Designing a minibinder against a bacterial HEPN domain protein

The starting design is a 66-residue minibinder that lays two helices and their connecting loop against a mostly helical face of its target, a bacterial HEPN domain-containing protein. All structures and binding outcomes here come from computation, not from measurement.

Target sequence: MNEDYGNDLSDYRLNKVKSLADEAKLLFDNRRYDGSVNRSYYAIFSAIRSLLSLLGLDSRKHSGVISYFDRYFVRSGIFDREFSSIAHNSFDVRQASDYQDFYVISEAQAQTQLEHCMKFISEAEEKRSLLLRGEIKLPNVE

Starting design: MRLSPRGRRRHRRRVRRIYARILAGLFATFPALRARNGTRLSDRLEDAFDRALKAIVRRKAELLAL

Predicted structure:
């Protein structure tokens, strides 16, 4: 598939990110902390998929998506290691919230995840823009 | 090759217009699907949306290459 497909898909995935982040904030403001954490995670996840679209990479597994992010965007130095920690932590918190029957998300936990989400998607938007303008070089896919 | 440069421009504009509407329709369904599943977005629902998005954008790209 050509470069236009990947860039176009990346744009649409970024639009989904913005919708999910808005929902995470709305749910947080309404004290629906489990839903807020869920949306914060999917915003980060979709932002990573937006970046991977630029490389023509995809994975059906969530772990595969995060692994590709680490390999091509963190190890390359495009993203600081903090963003790998944010992505993995967001996944772990969402997994605990969604699948552990007695797990309760506190307001403080949800606030932290929302702040991490906003930081991640801001960095992803900035780096995506630089990559598309050619101001930083796209990672090579092996 | 079968279309003139002006014909190709008209074709591309038509494809972009049609697919803008299709994709707007897809994105309009996302909040409604979320509401039916409560406050949690499942992996299955999110994956289904992304698969539909990929298929539509791929078809758009194929038609623009003509």
């Amino acid at each position: 598939m050509n470069e236009d497909y990947g860039n176009d898909l990346s744009d649409y995935r970024l639009n989904k990110v913005k919708s999910l982040a808005d929902e995470a904030k709305l749910l947080f403001d309404n004290r629906r902390y489990d839903g807020s954490v869920n949306r914060s995670y999917y915003a980060i996840f979709s932002a990573i998929r937006s970046l991977l679209s630029l490389l023509g990479l995809d994975s059906r597994k969530h772990s595969g998506v995060i692994s590709y992010f680490d390999r091509y965007f963190v190890r390359s130095g495009i993203f600081d290691r903090e963003f790998s920690s944010i992505a993995h932590n967001s996944f772990d918190v969402r997994q605990a919230s969604d699948y552990q029957d007695f797990y309760v998300i506190s307001e403080a936990q949800a606030q932290t995840q929302l702040e991490h989400c906003m930081k991640f998607i801001s960095e992803a938007e900035e780096k995506r823009s630089l990559l598309l303008r050619g101001e930083i070089k796209l990672p090579n896919v092996e | 090759m079968r279309l003139s440069p002006r014909g190709r421009r008209r074709h591309r504009r038509r494809v972009r217009r049609i697919y803008a509407r299709i994709l707007a329709g897809l994105f309009a369904t996302f909040p409604a699907l979320r509401a039916r599943n409560g406050t949690r977005l499942s992996d299955r629902l999110e994956d289904a949306f992304d698969r539909a998005l990929k298929a539509i954008v791929r078809r758009k790209a194929e038609l623009l290459a003509l």

The binder's first helix sets Leu23, Phe27 and Phe30 against the stretch of target from Tyr12 to Leu20, and its loop reaches the target's Asn38, Arg39 and Tyr42. Its second helix runs from the target's Tyr42 to Tyr5, passing a basic patch formed by the target's Arg13, Lys16 and Arg49. Each variant makes one substitution in the reference, meaning the best design so far.

1. Q: What does L23E, in the binder's first helix, do to the starting design? A: The variant underperforms by a wide margin in silico. Leu23 packs against the target's Tyr12, and glutamate keeps that contact while adding a hydrogen bond. The contacts alone do not explain the loss, though partly burying a charge in place of a hydrophobic side chain may cost more than the bond repays. The starting design remains the reference.

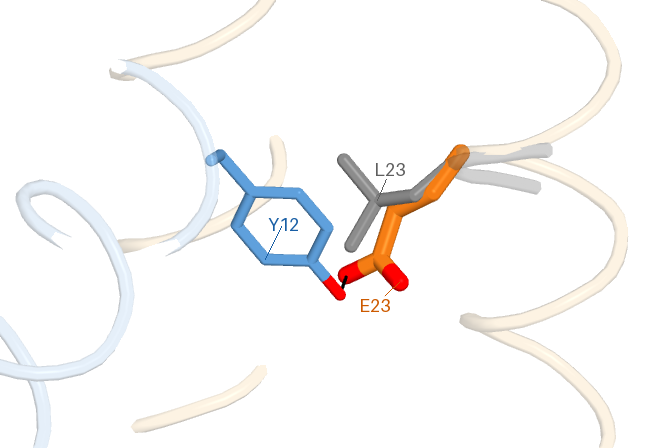
L23E beside the target's Tyr12, with the old side chain in gray, the new one in orange and target residues in blue. Only one of the repeated predictions is pictured each time, with dashes for its possible hydrogen bonds; only those that persist from model to model count as bonds in the text.

2. Q: How does P31Q, further along that helix, fare? A: It is predicted to bind better. Pro31 has no steady contact with the target, and glutamine only grazes the target's Glu23, while the binder's Arg34 and Thr39 gain packing on the target's Leu20 and Arg32. Proline lacks the backbone NH used in helical hydrogen bonding, so replacing it may help this segment settle. P31Q is carried forward.

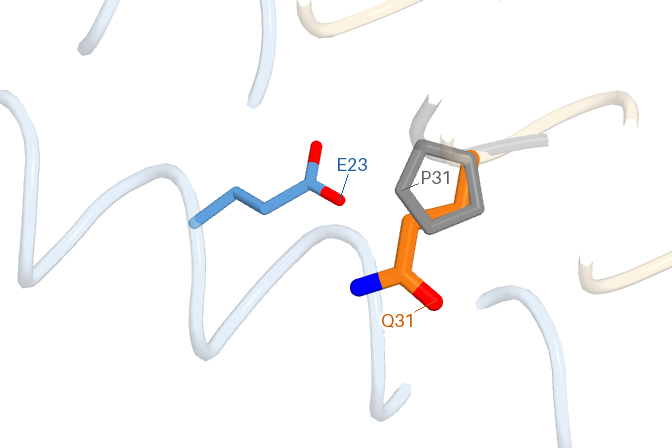
P31Q with the target's Glu23.

3. Q: What follows from E46A, in the second helix? A: A large predicted loss. The binder's Glu46 forms salt bridges with the target's Lys16 and Arg49 and rests against its Tyr42. With alanine, no binding arrangement can be modelled with confidence, which suggests that the acid helps anchor the whole interface. Glu46 stays.

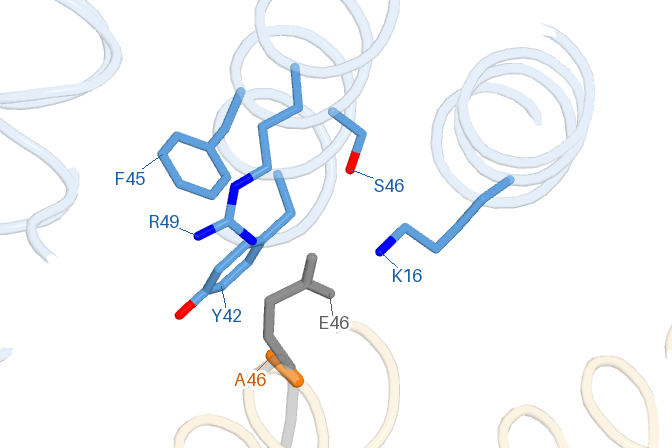
E46A laid onto the reference pose, with the target's Lys16, Tyr42, Phe45, Ser46 and Arg49.

4. Q: Does F49M, one turn further on, change the prediction? A: Predicted binding is about the same. The binder's Phe49 lies against the target's Lys16, whereas methionine finds no lasting partner. Contacts elsewhere are both gained and lost, and the aromatic ring appears dispensable. The reference is unchanged.

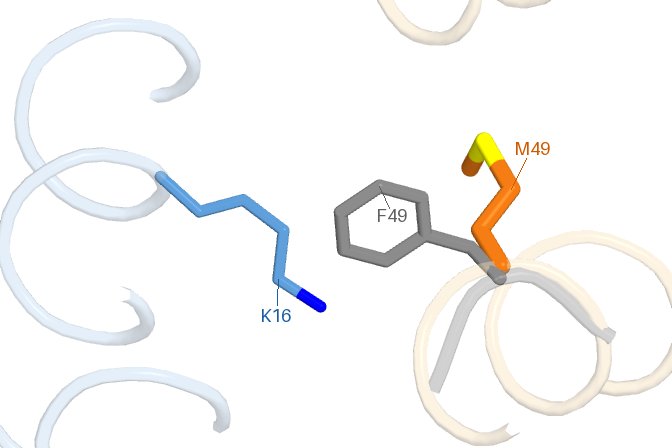
F49M with the target's Lys16.

5. Q: What about F49E? A: This variant outperforms the reference in silico. Like phenylalanine, glutamate packs on the target's Lys16, but it also forms a salt bridge with that lysine and both packs against and hydrogen-bonds to the target's Tyr12. The binder's Leu26 and Phe27 gain contacts with Tyr12 too. Glutamate probably suits this spot because its carbon stem supplies packing while its tip finds polar partners. F49E joins P31Q in the reference.

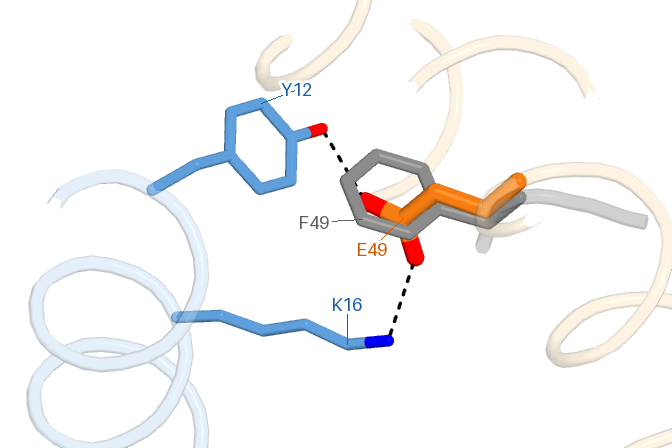
F49E with the target's Tyr12 and Lys16.

6. Q: How does K60E, toward the end of the second helix, compare? A: It is predicted to bind worse. The binder's Lys60 packs on the target's Asp8 and forms a salt bridge with it, and glutamate puts like charges side by side instead. The binder's Arg12 and Arg16 pick up salt bridges to the target's acidic N-terminal region, but these apparently fail to offset the repulsion. Lys60 is retained.

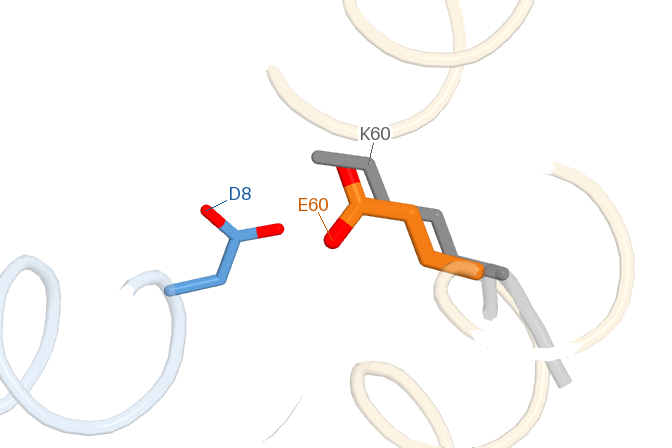
K60E with the target's Asp8.

7. Q: What is the effect of R58Y, in the same helix? A: There is no clear change in silico. The binder's Arg58 only brushes the target's Met1 and Tyr5, while tyrosine packs against Tyr5. Extra packing at this edge of the site seems to count for little, and the substitution is not adopted.

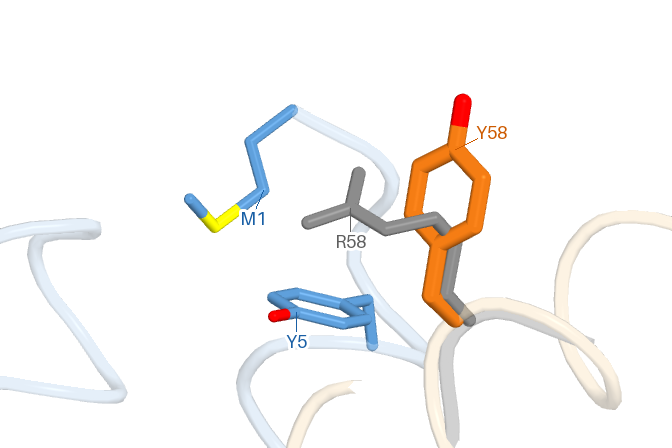
R58Y with the target's Met1 and Tyr5.

8. Q: How does the design respond to E46W? A: The result is a predicted loss. Tryptophan packs against the target's Lys16, Leu20 and Tyr42, but gives up glutamate's salt bridges to Lys16 and Arg49. Taken with the alanine variant, this suggests that bulk can preserve a pose without fully replacing the negative charge. Glu46 is kept.

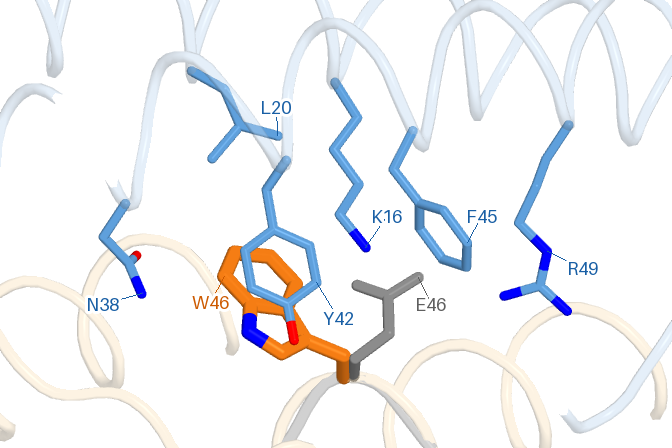
E46W with the target's Lys16, Leu20, Asn38, Tyr42, Phe45 and Arg49.

9. Q: What happens with K60Q? A: The variant is level with the reference in silico. Glutamine trades lysine's salt bridge to the target's Asp8 for hydrogen bonds to Asp8 and Tyr12. The binder's Arg12 and Arg16 gain the same salt bridges as with K60E, so the difference between these variants plausibly lies in the acid next to Asp8. The reference keeps Lys60.

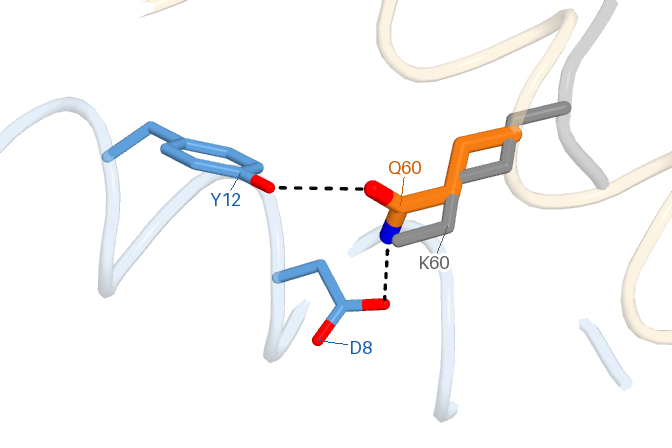
K60Q with the target's Asp8 and Tyr12.

10. Q: And E46D? A: Predicted binding holds roughly steady. Aspartate loses glutamate's packing on the target's Phe45, yet still rests on Tyr42 and forms salt bridges with both Lys16 and Arg49. Charge therefore seems to matter more than length at binder position 46. The reference stays as it is.

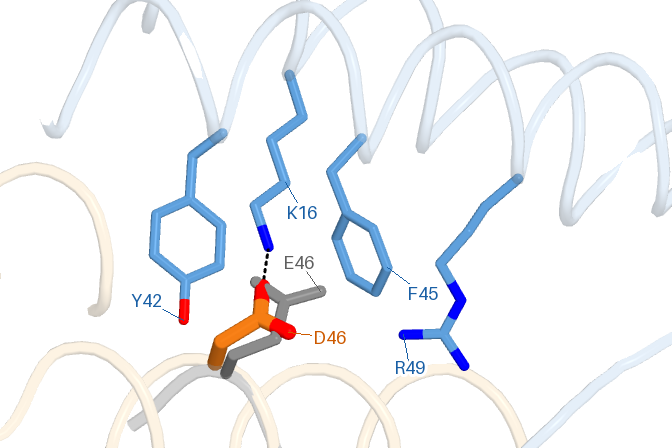
E46D with the target's Lys16, Tyr42, Phe45 and Arg49.

11. Q: Where does R34I, at the end of the first helix, leave the design? A: It underperforms in silico. The binder's Arg34 packs on the target's Leu20, forms a salt bridge with Glu23 and makes a backbone hydrogen bond with Arg39. Isoleucine makes only glancing contact with Glu23 and Arg39. It does remove a positive charge from near the target's Lys16 and Arg39, but the lost interactions probably outweigh that relief. Arg34 remains.

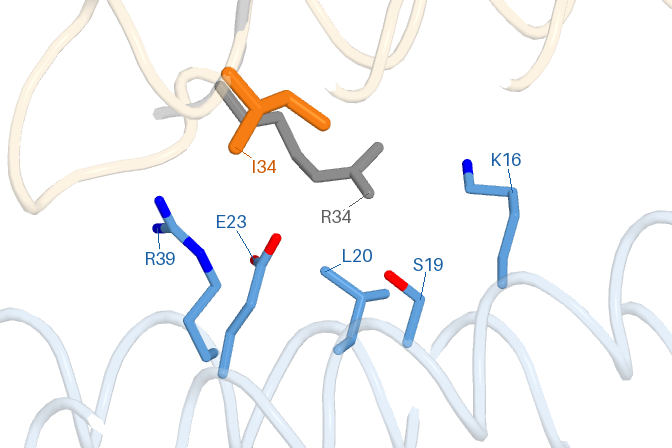
R34I with the target's Lys16, Ser19, Leu20, Glu23 and Arg39.

12. Q: What comes of L53Y, midway along the second helix? A: The variant is predicted to bind far worse. The binder's Leu53 sits against the target's Leu9 and Tyr12. Tyrosine keeps both contacts and adds packing and a hydrogen bond with the target's Arg13, so the contacts offer no explanation. The larger ring may simply fit this space poorly. Leu53 is retained.

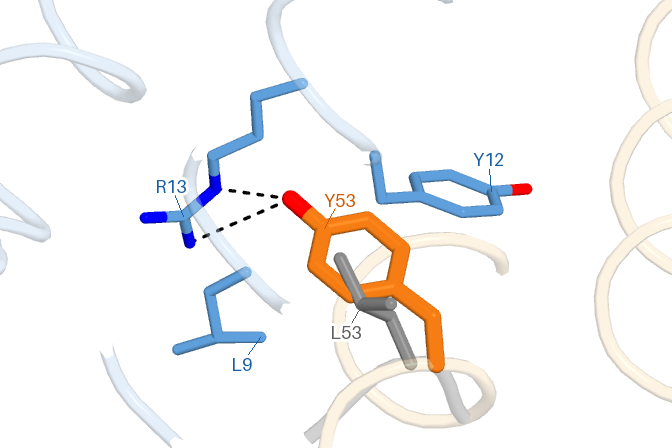
L53Y with the target's Leu9, Tyr12 and Arg13.

13. Q: How does S42V, at the start of the second helix, perform? A: It brings neither a predicted gain nor a loss. The binder's Ser42 hydrogen-bonds to the target's Asn38 and packs on its Tyr42, and valine keeps only the packing. The hydroxyl appears to be optional, and the reference is unchanged.

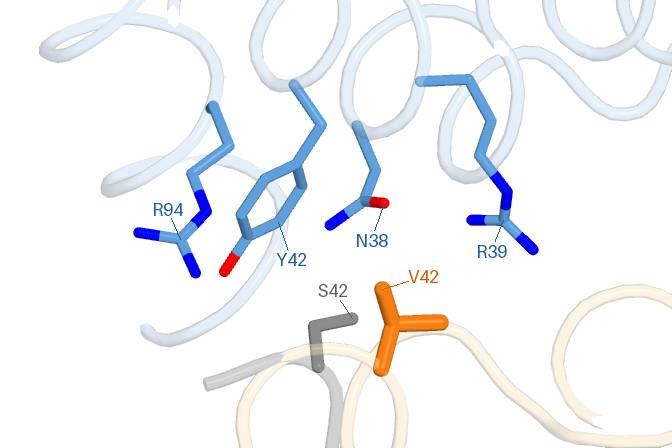
S42V with the target's Asn38, Arg39, Tyr42 and Arg94.

14. Q: What does E49K do? A: It underperforms heavily in silico. The binder's Glu49 engages the target's Tyr12 and Lys16, but with lysine the binder shifts its pose, and the new side chain forms a salt bridge with the target's Asp92 and a hydrogen bond with Gln95. A positive charge facing Lys16 probably disfavors the original placement. Glu49 stays.

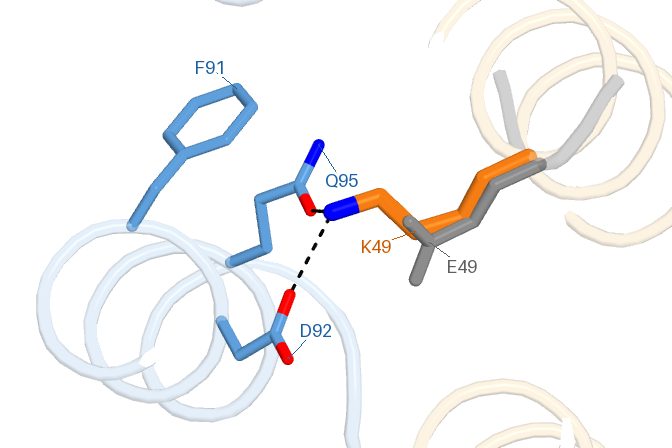
E49K, with the old binder laid onto the new pose, and the target's Phe91, Asp92 and Gln95.

15. Q: What is the outcome of R58Q? A: The prediction hardly moves. Like the arginine it replaces, glutamine makes only marginal contact with the target's Tyr5. Together with the tyrosine variant, this suggests that binder position 58 contributes little. Arg58 is left in place.

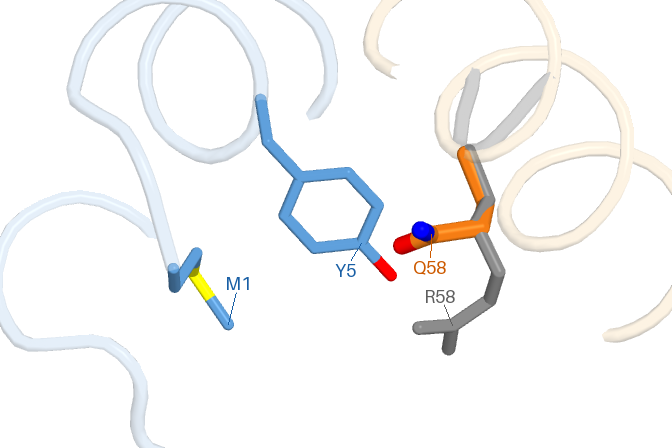
R58Q with the target's Met1 and Tyr5.

16. Q: How does E49D measure up? A: It is predicted to bind worse. Aspartate keeps the hydrogen bond to the target's Tyr12 and the salt bridge to Lys16, but loses glutamate's packing on both. Unlike position 46, binder position 49 seems to need the extra carbon as well as the charge for the full benefit. Glu49 is kept.

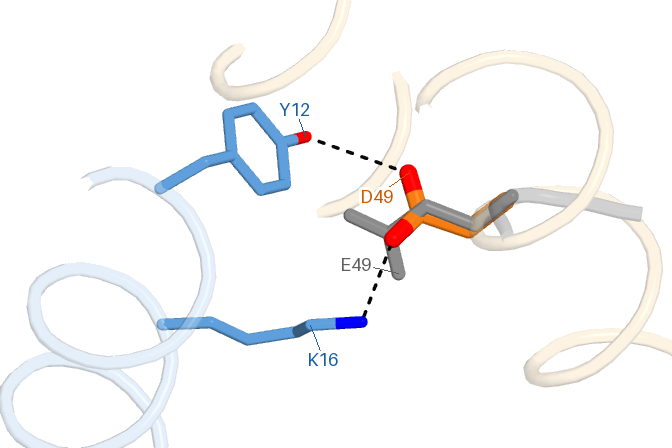
E49D with the target's Tyr12 and Lys16.

The best design overall carries P31Q and F49E. It is predicted to bind far better than the starting design, and its interface is modelled with confidence. In this complex, the binder's Gln31 hydrogen-bonds to the target's Ser19.

Final design: MRLSPRGRRRHRRRVRRIYARILAGLFATFQALRARNGTRLSDRLEDAEDRALKAIVRRKAELLAL

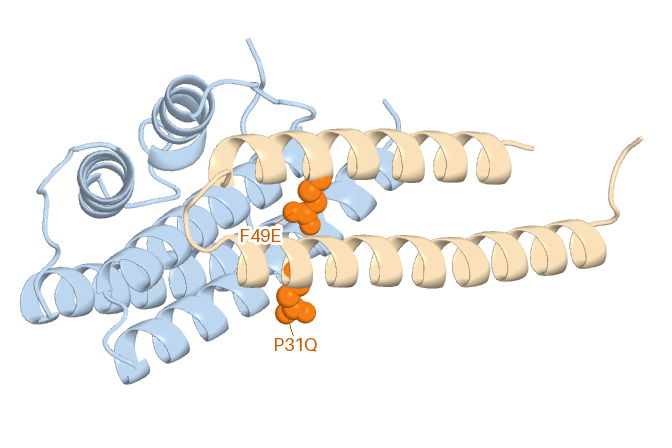
The whole final complex, with the target in pale blue, the binder in pale orange and the side chains that differ from the start as orange spheres.

The predictions favor a binder that meets the target's basic patch with acids. Binder position 46 does best with glutamate or aspartate, bridging the target's Lys16 and Arg49. Position 49 does best with glutamate, which is long enough to pack on the target's Tyr12 and Lys16 while bonding to both. Leucines at binder positions 23 and 53 are favored against the target's Tyr12, as are arginine at 34 facing the target's Glu23 and glutamine over proline at 31.

Binder positions 42 and 58 tolerate the substitutions tried, and position 60 accepts lysine or glutamine beside the target's Asp8. The predictions argue most strongly against alanine at 46, lysine at 49, glutamate at 23 and tyrosine at 53, and more moderately against tryptophan at 46, aspartate at 49, isoleucine at 34 and glutamate at 60.